# Fitting a minibinder to a DUF2267 protein

The surface in question was built mostly from helices, with loops alongside, and mixed aromatic and aliphatic side chains with charged ones. It belonged to our target, a DUF2267 domain-containing protein from Siculibacillus lacustris.

The target sequence: MTLPRDYVRAFQDFEQFLGDLKDSTLLATHNVAYAETRAVLHVFRRRLTAEQGLAFATVLPPLLRALFVEDWPIGAPVARFGDPDDLAAEVAAEREPHNVAPSSAIADVAATLRRHVDRVALDQVLAALPDGARAYWRA

The starting binder, 82 residues long: MRLHEVMRELFALIRIVERHSADFGRFGKLRVELYRLAARVLRFMNDVEENGDYSPEEIRRRAREFYEDLEELREELERALQ

Structure prediction before any mutation:
């Protein structure tokens, strides 16, 4: 049975994203790249309402959208962005107990994302999100 | 039921709700739930590839569980489209 083209493309795009992140940052495996991407997306997600998060998700490749909403406690208080060092520490804490995320994790995922999405659409969405959102994804 | 068949049907439902992205009130929660289910299936597919210890019976059992969750969301989508 031949799989639908939409599914095949979505899976290929996801694998290309993880492969690019892994190879450009010398991460050991796709699973490490997967976990790092998840952590960076989830720390960002905490700063958004559900409506804002779904607006952001529209620029993501389909399987990154799925990862973005995984385990999302809709309705939880929205966090403030805060300092870059605090954000990096939050990403590292998200990886516990597998705590191998580098301090550059946010910048690494941001650079990879910008290579895999429509940059104009990304910048337009970020301009409509709370202050700090654009800086978070600045590669 | 196979994992790829579950994911294929999930993508069909996701395409439908994404056409209604401007209507957060009617479709926003359902869209989140569909993405959540896709994330669970994707995580399991990744585990199967990384570990290799899953029996075909275990994979089929998990696929049936995912399919049951999908069917609940399909029914919800059908109600939202009325």
């Amino acid at each position: 049975m031949t799989l639908p083209r939409d599914y095949v493309r979505a899976f290929q795009d996801f694998e290309q994203f993880l492969g690019d992140l892994k190879d450009s940052t010398l991460l050991a495996t796709h699973n490490v790249a997967y976990a790092e991407t998840r952590a960076v997306l989830h720390v960002f997600r905490r700063r958004l309402t559900a409506e804002q998060g779904l607006a952001f998700a529209t620029v993501l490749p389909p399987l990154l959208r799925a990862l973005f909403v995984e385990d999302w406690p809709i309705g939880a208080p929205v966090a403030r962005f805060g300092d870059p060092d605090d954000l990096a520490a939050e990403v590292a804490a998200e990886r516990e107990p597998h705590n191998v995320a580098p301090s550059s994790a946010i910048a690494d995922v941001a650079a990879t994302l910008r290579r895999h999405v429509d940059r104009v659409a990304l910048d337009q969405v970020l301009a409509a999100l709370p202050d700090g959102a654009r800086a978070y994804w600045r590669a | 039921m196979r994992l790829h068949e579950v994911m294929r049907e999930l993508f069909a439902l996701i395409r439908i709700v994404e056409r209604h992205s401007a209507d957060f009130g009617r479709f926003g929660k359902l869209r989140v739930e569909l993405y959540r289910l896709a994330a669970r299936v994707l995580r399991f597919m990744n585990d199967v590839e990384e570990n290799g210890d899953y029996s075909p019976e275990e994979i089929r059992r998990r696929a049936r569980e995912f399919y049951e969750d999908l069917e609940e969301l399909r029914e919800e989508l059908e109600r939202a489209l009325q």

Every structure and binding outcome here came from prediction, and none from measurement. A script made each candidate by mutating the template, meaning the best design so far.

## His4 to Met

We began without a reliable pose, so His4, in the binder's first helix, had no known partners. As a result of changing it to Met, predicted affinity was neither gained nor lost. The flexible, nonpolar side chain left the pose unresolved.

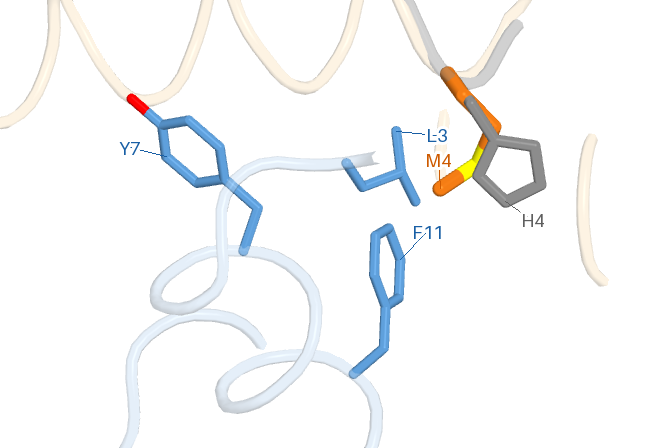
Binder His4 (gray) to Met (orange), with target Leu3, Tyr7 and Phe11 (blue). Dashes in these pictures mark polar contacts in a single prediction; the text goes by what most predictions agree on, which may be fewer bonds.

## Arg31 to Tyr

Arg31, in the binder's second helix, likewise had no assignable contacts. With Tyr there, predicted binding was maintained. Trading charge for a ring did not settle the pose.

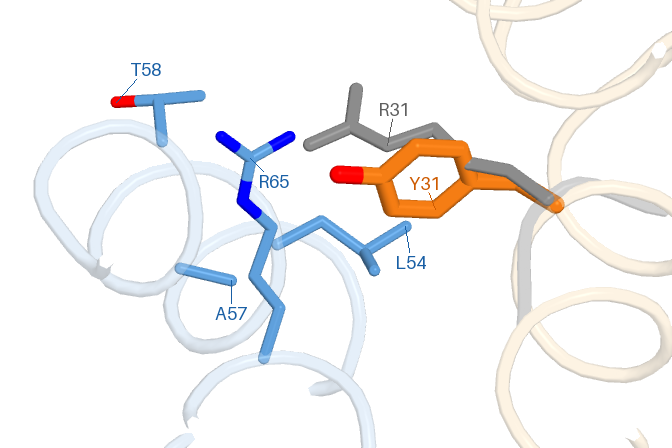
Binder Arg31 to Tyr, with target Leu54, Ala57, Thr58 and Arg65.

## Arg31 to Phe

The same binder arginine next became Phe, which was predicted to leave binding unchanged. With or without a hydroxyl, the ring brought no dependable interface.

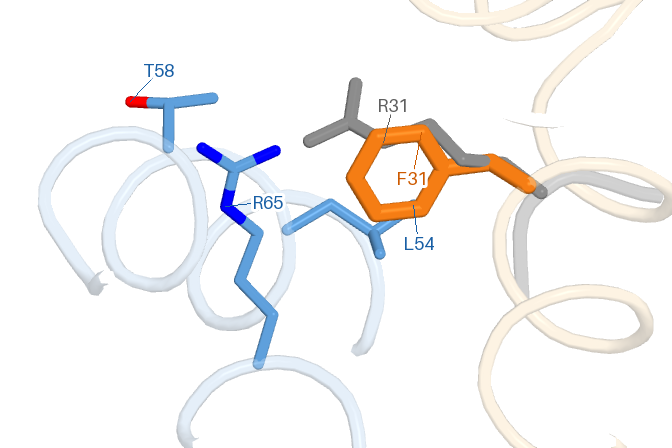
Binder Arg31 to Phe, with target Leu54, Thr58 and Arg65.

## Phe24 to Leu and Arg43 to Val

This candidate took a ring and a positive charge from the binder's second helix. When both mutations went in, what we saw was looser predicted binding. Without a trustworthy pose, contacts could not explain why.

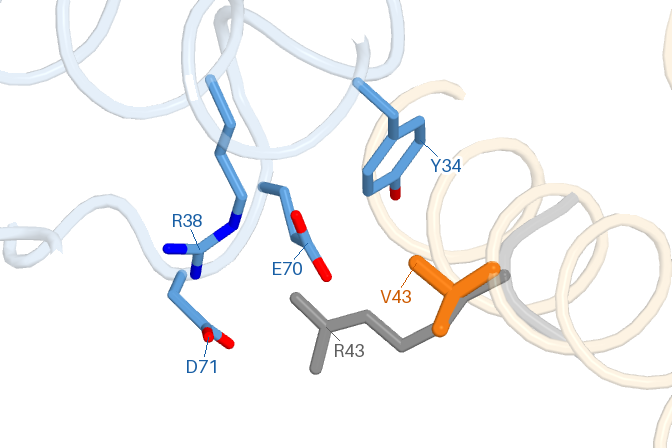
Binder Arg43 to Val, with target Tyr34, Arg38, Glu70 and Asp71.

## Met7 to Val and Arg31 to Trp

Here a side chain shrank in the binder's first helix and another grew in the second. There was reason to expect neither stronger nor weaker binding, and the placement remained uncertain.

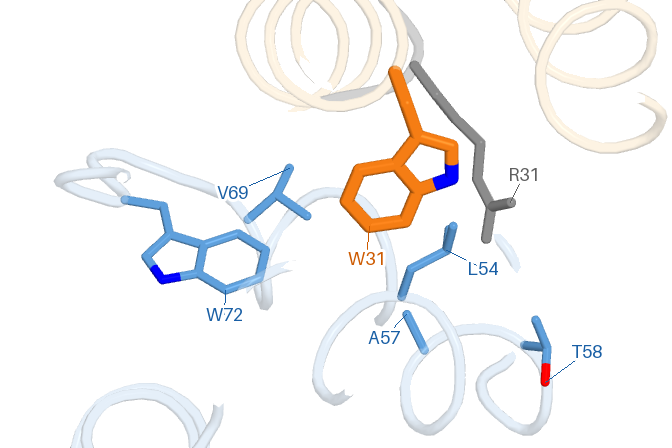
Binder Arg31 to Trp, with target Leu54, Val69 and Trp72.

## Glu18 to Met and Arg36 to Trp

A charged residue on each of those binder helices became hydrophobic. The pair was evaluated and hurt predicted binding, with no credible pose to suggest a cause.

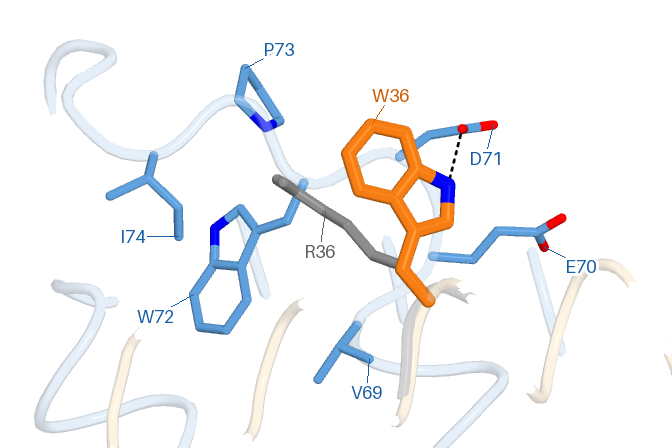
Binder Arg36 to Trp, with target Val69 through Ile74.

## Tyr35 to Ile

Binder Tyr35, its partners unknown, gave way to a branched aliphatic residue in the second helix. As a result, predicted affinity fell. The ring may have mattered, but the pose was still undetermined.

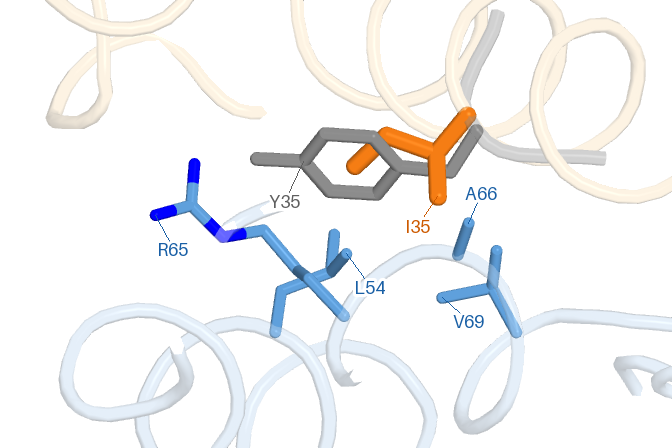
Binder Tyr35 to Ile, with target Leu54, Arg65, Ala66 and Val69.

## Val32 to Met and Tyr35 to Gln

That binder tyrosine now became polar Gln, while nearby Val32 lengthened to Met. With both applied, modelled binding held level, again without a reliable pose. Losing the ring was therefore not always costly.

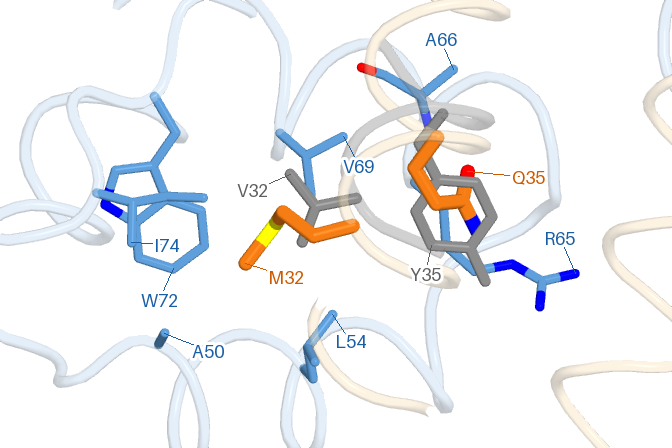
Binder Val32 to Met and Tyr35 to Gln, with target Leu54, Arg65, Val69 and Ile74.

## Arg8 to Ala and Glu49 to Gln

Still built on the starting binder, this candidate removed a positive charge from the first helix and a negative one from the second. It was predicted to strengthen binding greatly, and became the template.

A defined pose now emerged. Binder Ala8 nestled against target Pro4 and Tyr7, while binder Gln49 made no lasting contact. A methyl group plausibly fitted where a long, charged arginine could not, although neither mutation was tested alone.

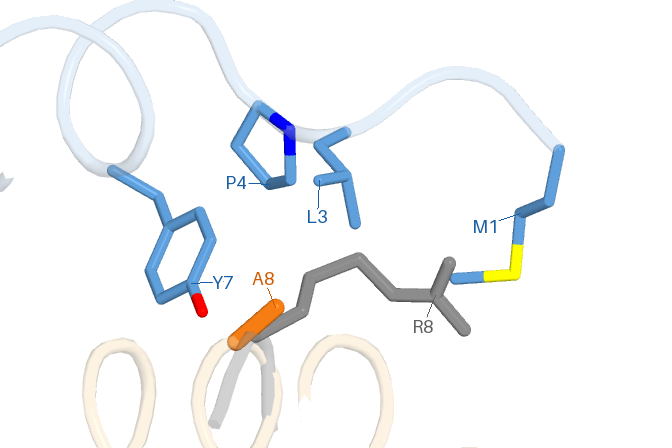
Binder Arg8 to Ala, with target Met1, Leu3, Pro4 and Tyr7.

## Arg43 to Phe and Met45 to Phe

In the template's second helix, Arg43 formed a salt bridge with target Glu70, close to the like charge of target Arg38. Binder Met45 rested on target Phe11. When both became Phe, we saw much looser predicted binding.

The pose shifted: binder Phe43 met target Leu63, binder Phe45 met target Met1 and Leu3, and binder His4 lost its hold on target Leu3 and Tyr7. The missing salt bridge, the added bulk or both could have been responsible.

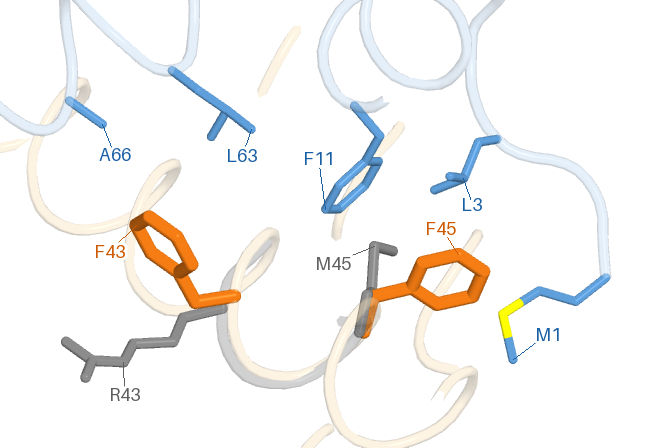
Binder Arg43 to Phe and Met45 to Phe, with the old binder overlaid on the new pose beside target Met1, Leu3, Phe11 and Leu63.

## Ala39 to Gly

Binder Ala39, in the second helix, sat against target Ala66 and Glu70. There was reason to expect stronger binding with Gly, and the mutation was carried forward.

Glycine only grazed those residues, while binder His4 gained contact with target Phe11. Glycine usually destabilizes a helix, but removing the methyl may have let the two surfaces settle together better.

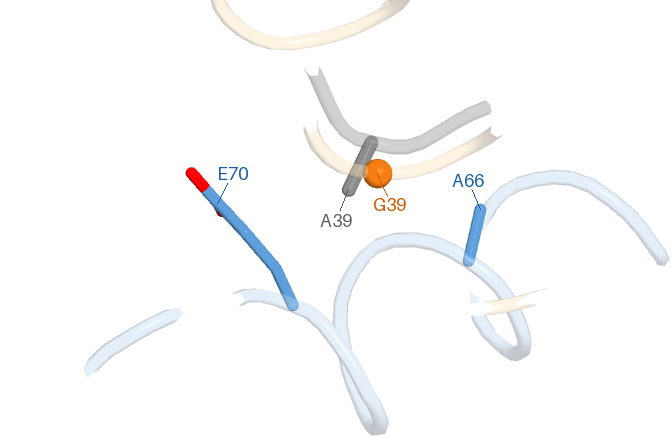
Binder Ala39 to Gly, with target Ala66 and Glu70.

## Asn46 to Phe

Farther along that helix, binder Asn46 hydrogen-bonded to target Asn31 and leaned on Tyr34. Phe was evaluated there and hurt predicted binding.

The ring reached target Phe14, Leu18, Asn31 and Tyr34, with a backbone hydrogen bond to Asn31. Other contacts formed too, but binder Phe24, Val32 and Tyr35 parted from target Ala50, Ile74 and Leu54, respectively. Local bulk perhaps came at the expense of distant packing.

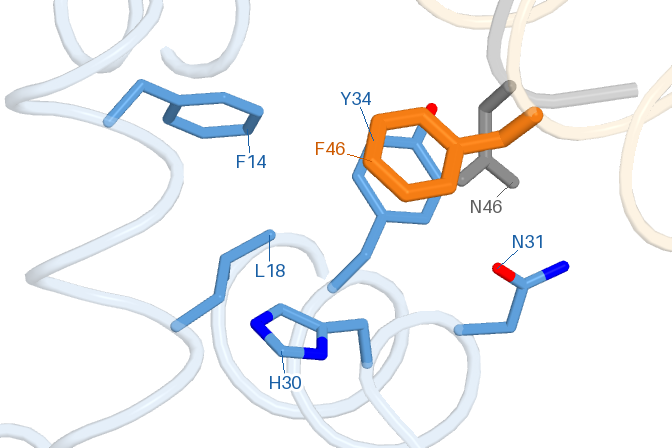
Binder Asn46 to Phe, with target Phe14, Leu18, Asn31 and Tyr34.

## Glu18 to Asp

Binder Glu18 made a salt bridge from the first helix to target Arg65. As a result of shortening it to Asp, predicted affinity dropped sharply.

The bridge survived, and binder Tyr35 gained a hydrogen bond to that arginine, yet binder Arg31 and Tyr35 both let go of target Leu54. Keeping the bridge with a shorter arm may have pulled the neighboring interface out of place.

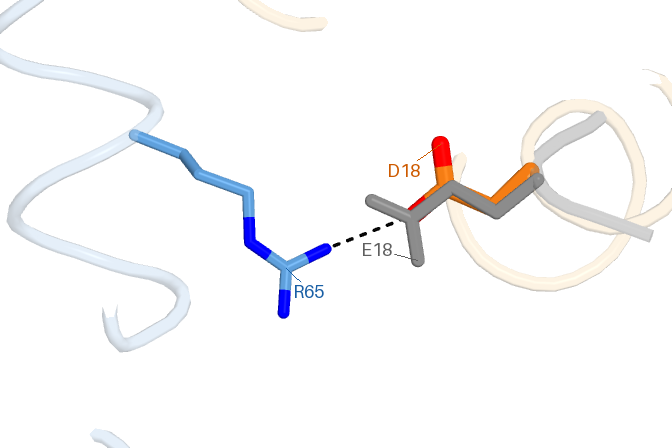
Binder Glu18 to Asp, with target Arg65.

## Phe11 to Trp

The binder's own Phe11, in the first helix, lay among target Tyr7, Ala10, Pro62 and Leu63. With Trp substituted, computed binding was greatly reduced.

The larger ring kept the same partners, while binder Met45 lost touch with target Phe11. Crowding was a possibility, but the contacts hardly explained so large a loss.

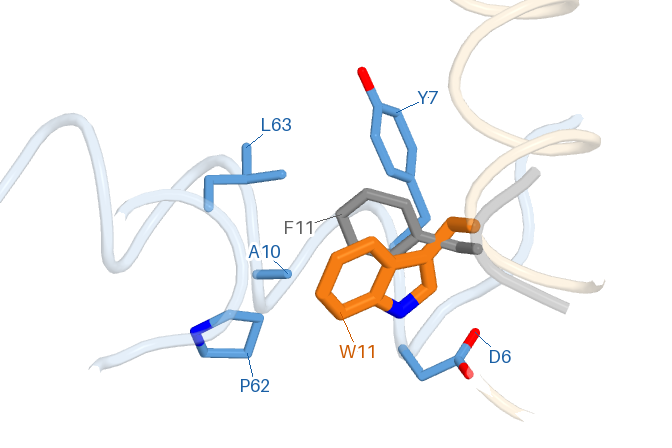
Binder Phe11 to Trp, with target Tyr7, Ala10, Pro62 and Leu63.

## Arg2 to Gln and His4 to Leu

Binder Arg2, in a loop, had no steady partner, whereas His4 touched target Leu3, Tyr7 and Phe11 and hydrogen-bonded to Tyr7. Together, the mutations were predicted to weaken binding severely.

Binder Gln2 stayed unengaged, and Leu4 retained only the packing against target Leu3 and Tyr7. Histidine's lost interactions were a likely cause, though not isolated. The earlier, neutral Met substitution had no settled interface to disturb.

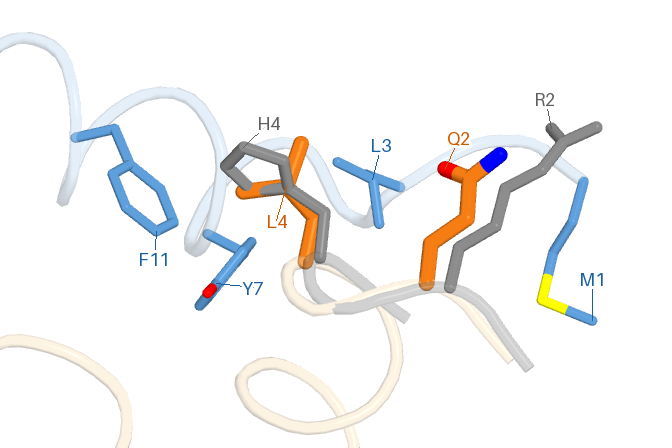
Binder Arg2 to Gln and His4 to Leu, with target Leu3, Tyr7 and Phe11.

## Ala38 to Ile and Asn46 to Met

On the binder's second helix, Ala38 just brushed target Ala66, and Asn46 engaged target Asn31 and Tyr34. When both mutations were introduced, we saw steady predicted binding, and the template stayed.

Binder Ile38 pressed on target Ala66, and Met46 kept asparagine's partners, now hydrogen-bonding through the backbone. Binder Tyr35 gained contacts while Ala8 and Phe24 lost some, so the changes may have cancelled.

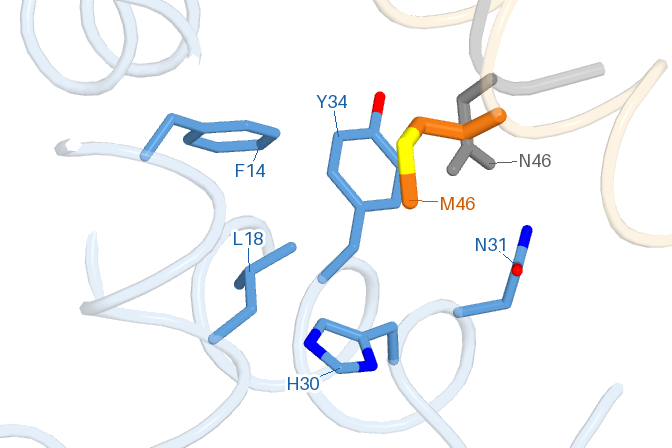
Binder Asn46 to Met, with target Phe14, Asn31 and Tyr34.

## Val32 to Leu

Binder Val32, in the second helix, touched target Leu54 and Ile74. There was reason to expect that Leu made binding stronger, and it was kept.

Leucine held those partners and also reached target Val69 and Trp72, although binder Arg36 and Leu42 lost contact with target Val69 and Leu63, respectively. It probably filled this hydrophobic patch better. Met had been tried here only alongside another mutation, before any pose was established.

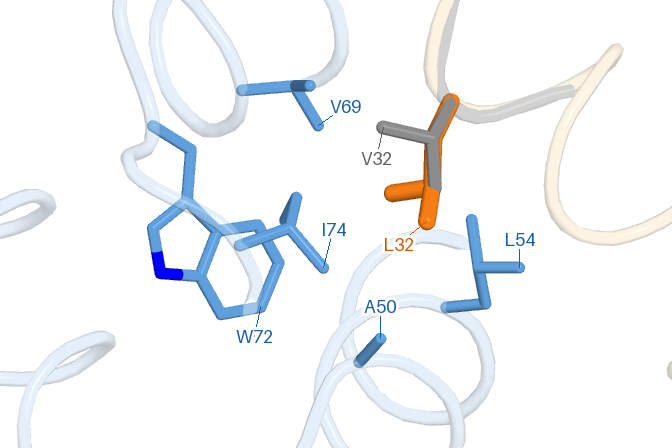
Binder Val32 to Leu, with target Leu54, Val69, Trp72 and Ile74.

## What the target wanted

The best design combined Arg8 to Ala, Val32 to Leu, Ala39 to Gly and Glu49 to Gln. It had a confidently modelled interface and was predicted to bind far better than the start.

Its sequence: MRLHEVMAELFALIRIVERHSADFGRFGKLRLELYRLAGRVLRFMNDVQENGDYSPEEIRRRAREFYEDLEELREELERALQ

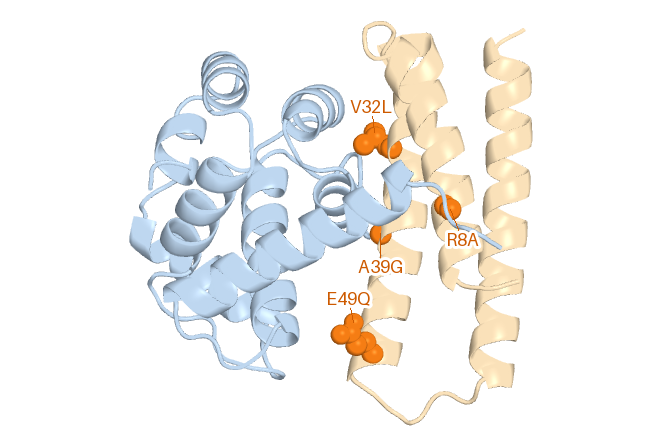
The final complex, with the target pale blue, the binder pale orange and the mutated side chains as orange spheres.

The predictions favored a hydrophobic face spanning two binder helices. Met7, Phe11, Leu42 and Met45 covered the region around target Tyr7 and Phe11, while binder Phe24, Leu32 and Tyr35 gathered around target Leu54. Polar anchors joined binder His4 to target Tyr7, Arg15 to target Asp6, Glu18 to target Arg65, Arg43 to target Glu70 and Asp71, and Asn46 to target Asn31.

On the binder, they favored leucine at position 32, glycine at 39 and probably a small residue at 8. They argued against a larger ring at 11, a shorter acid at 18, Phe at 46, and the paired mutations that removed His4 or Arg43.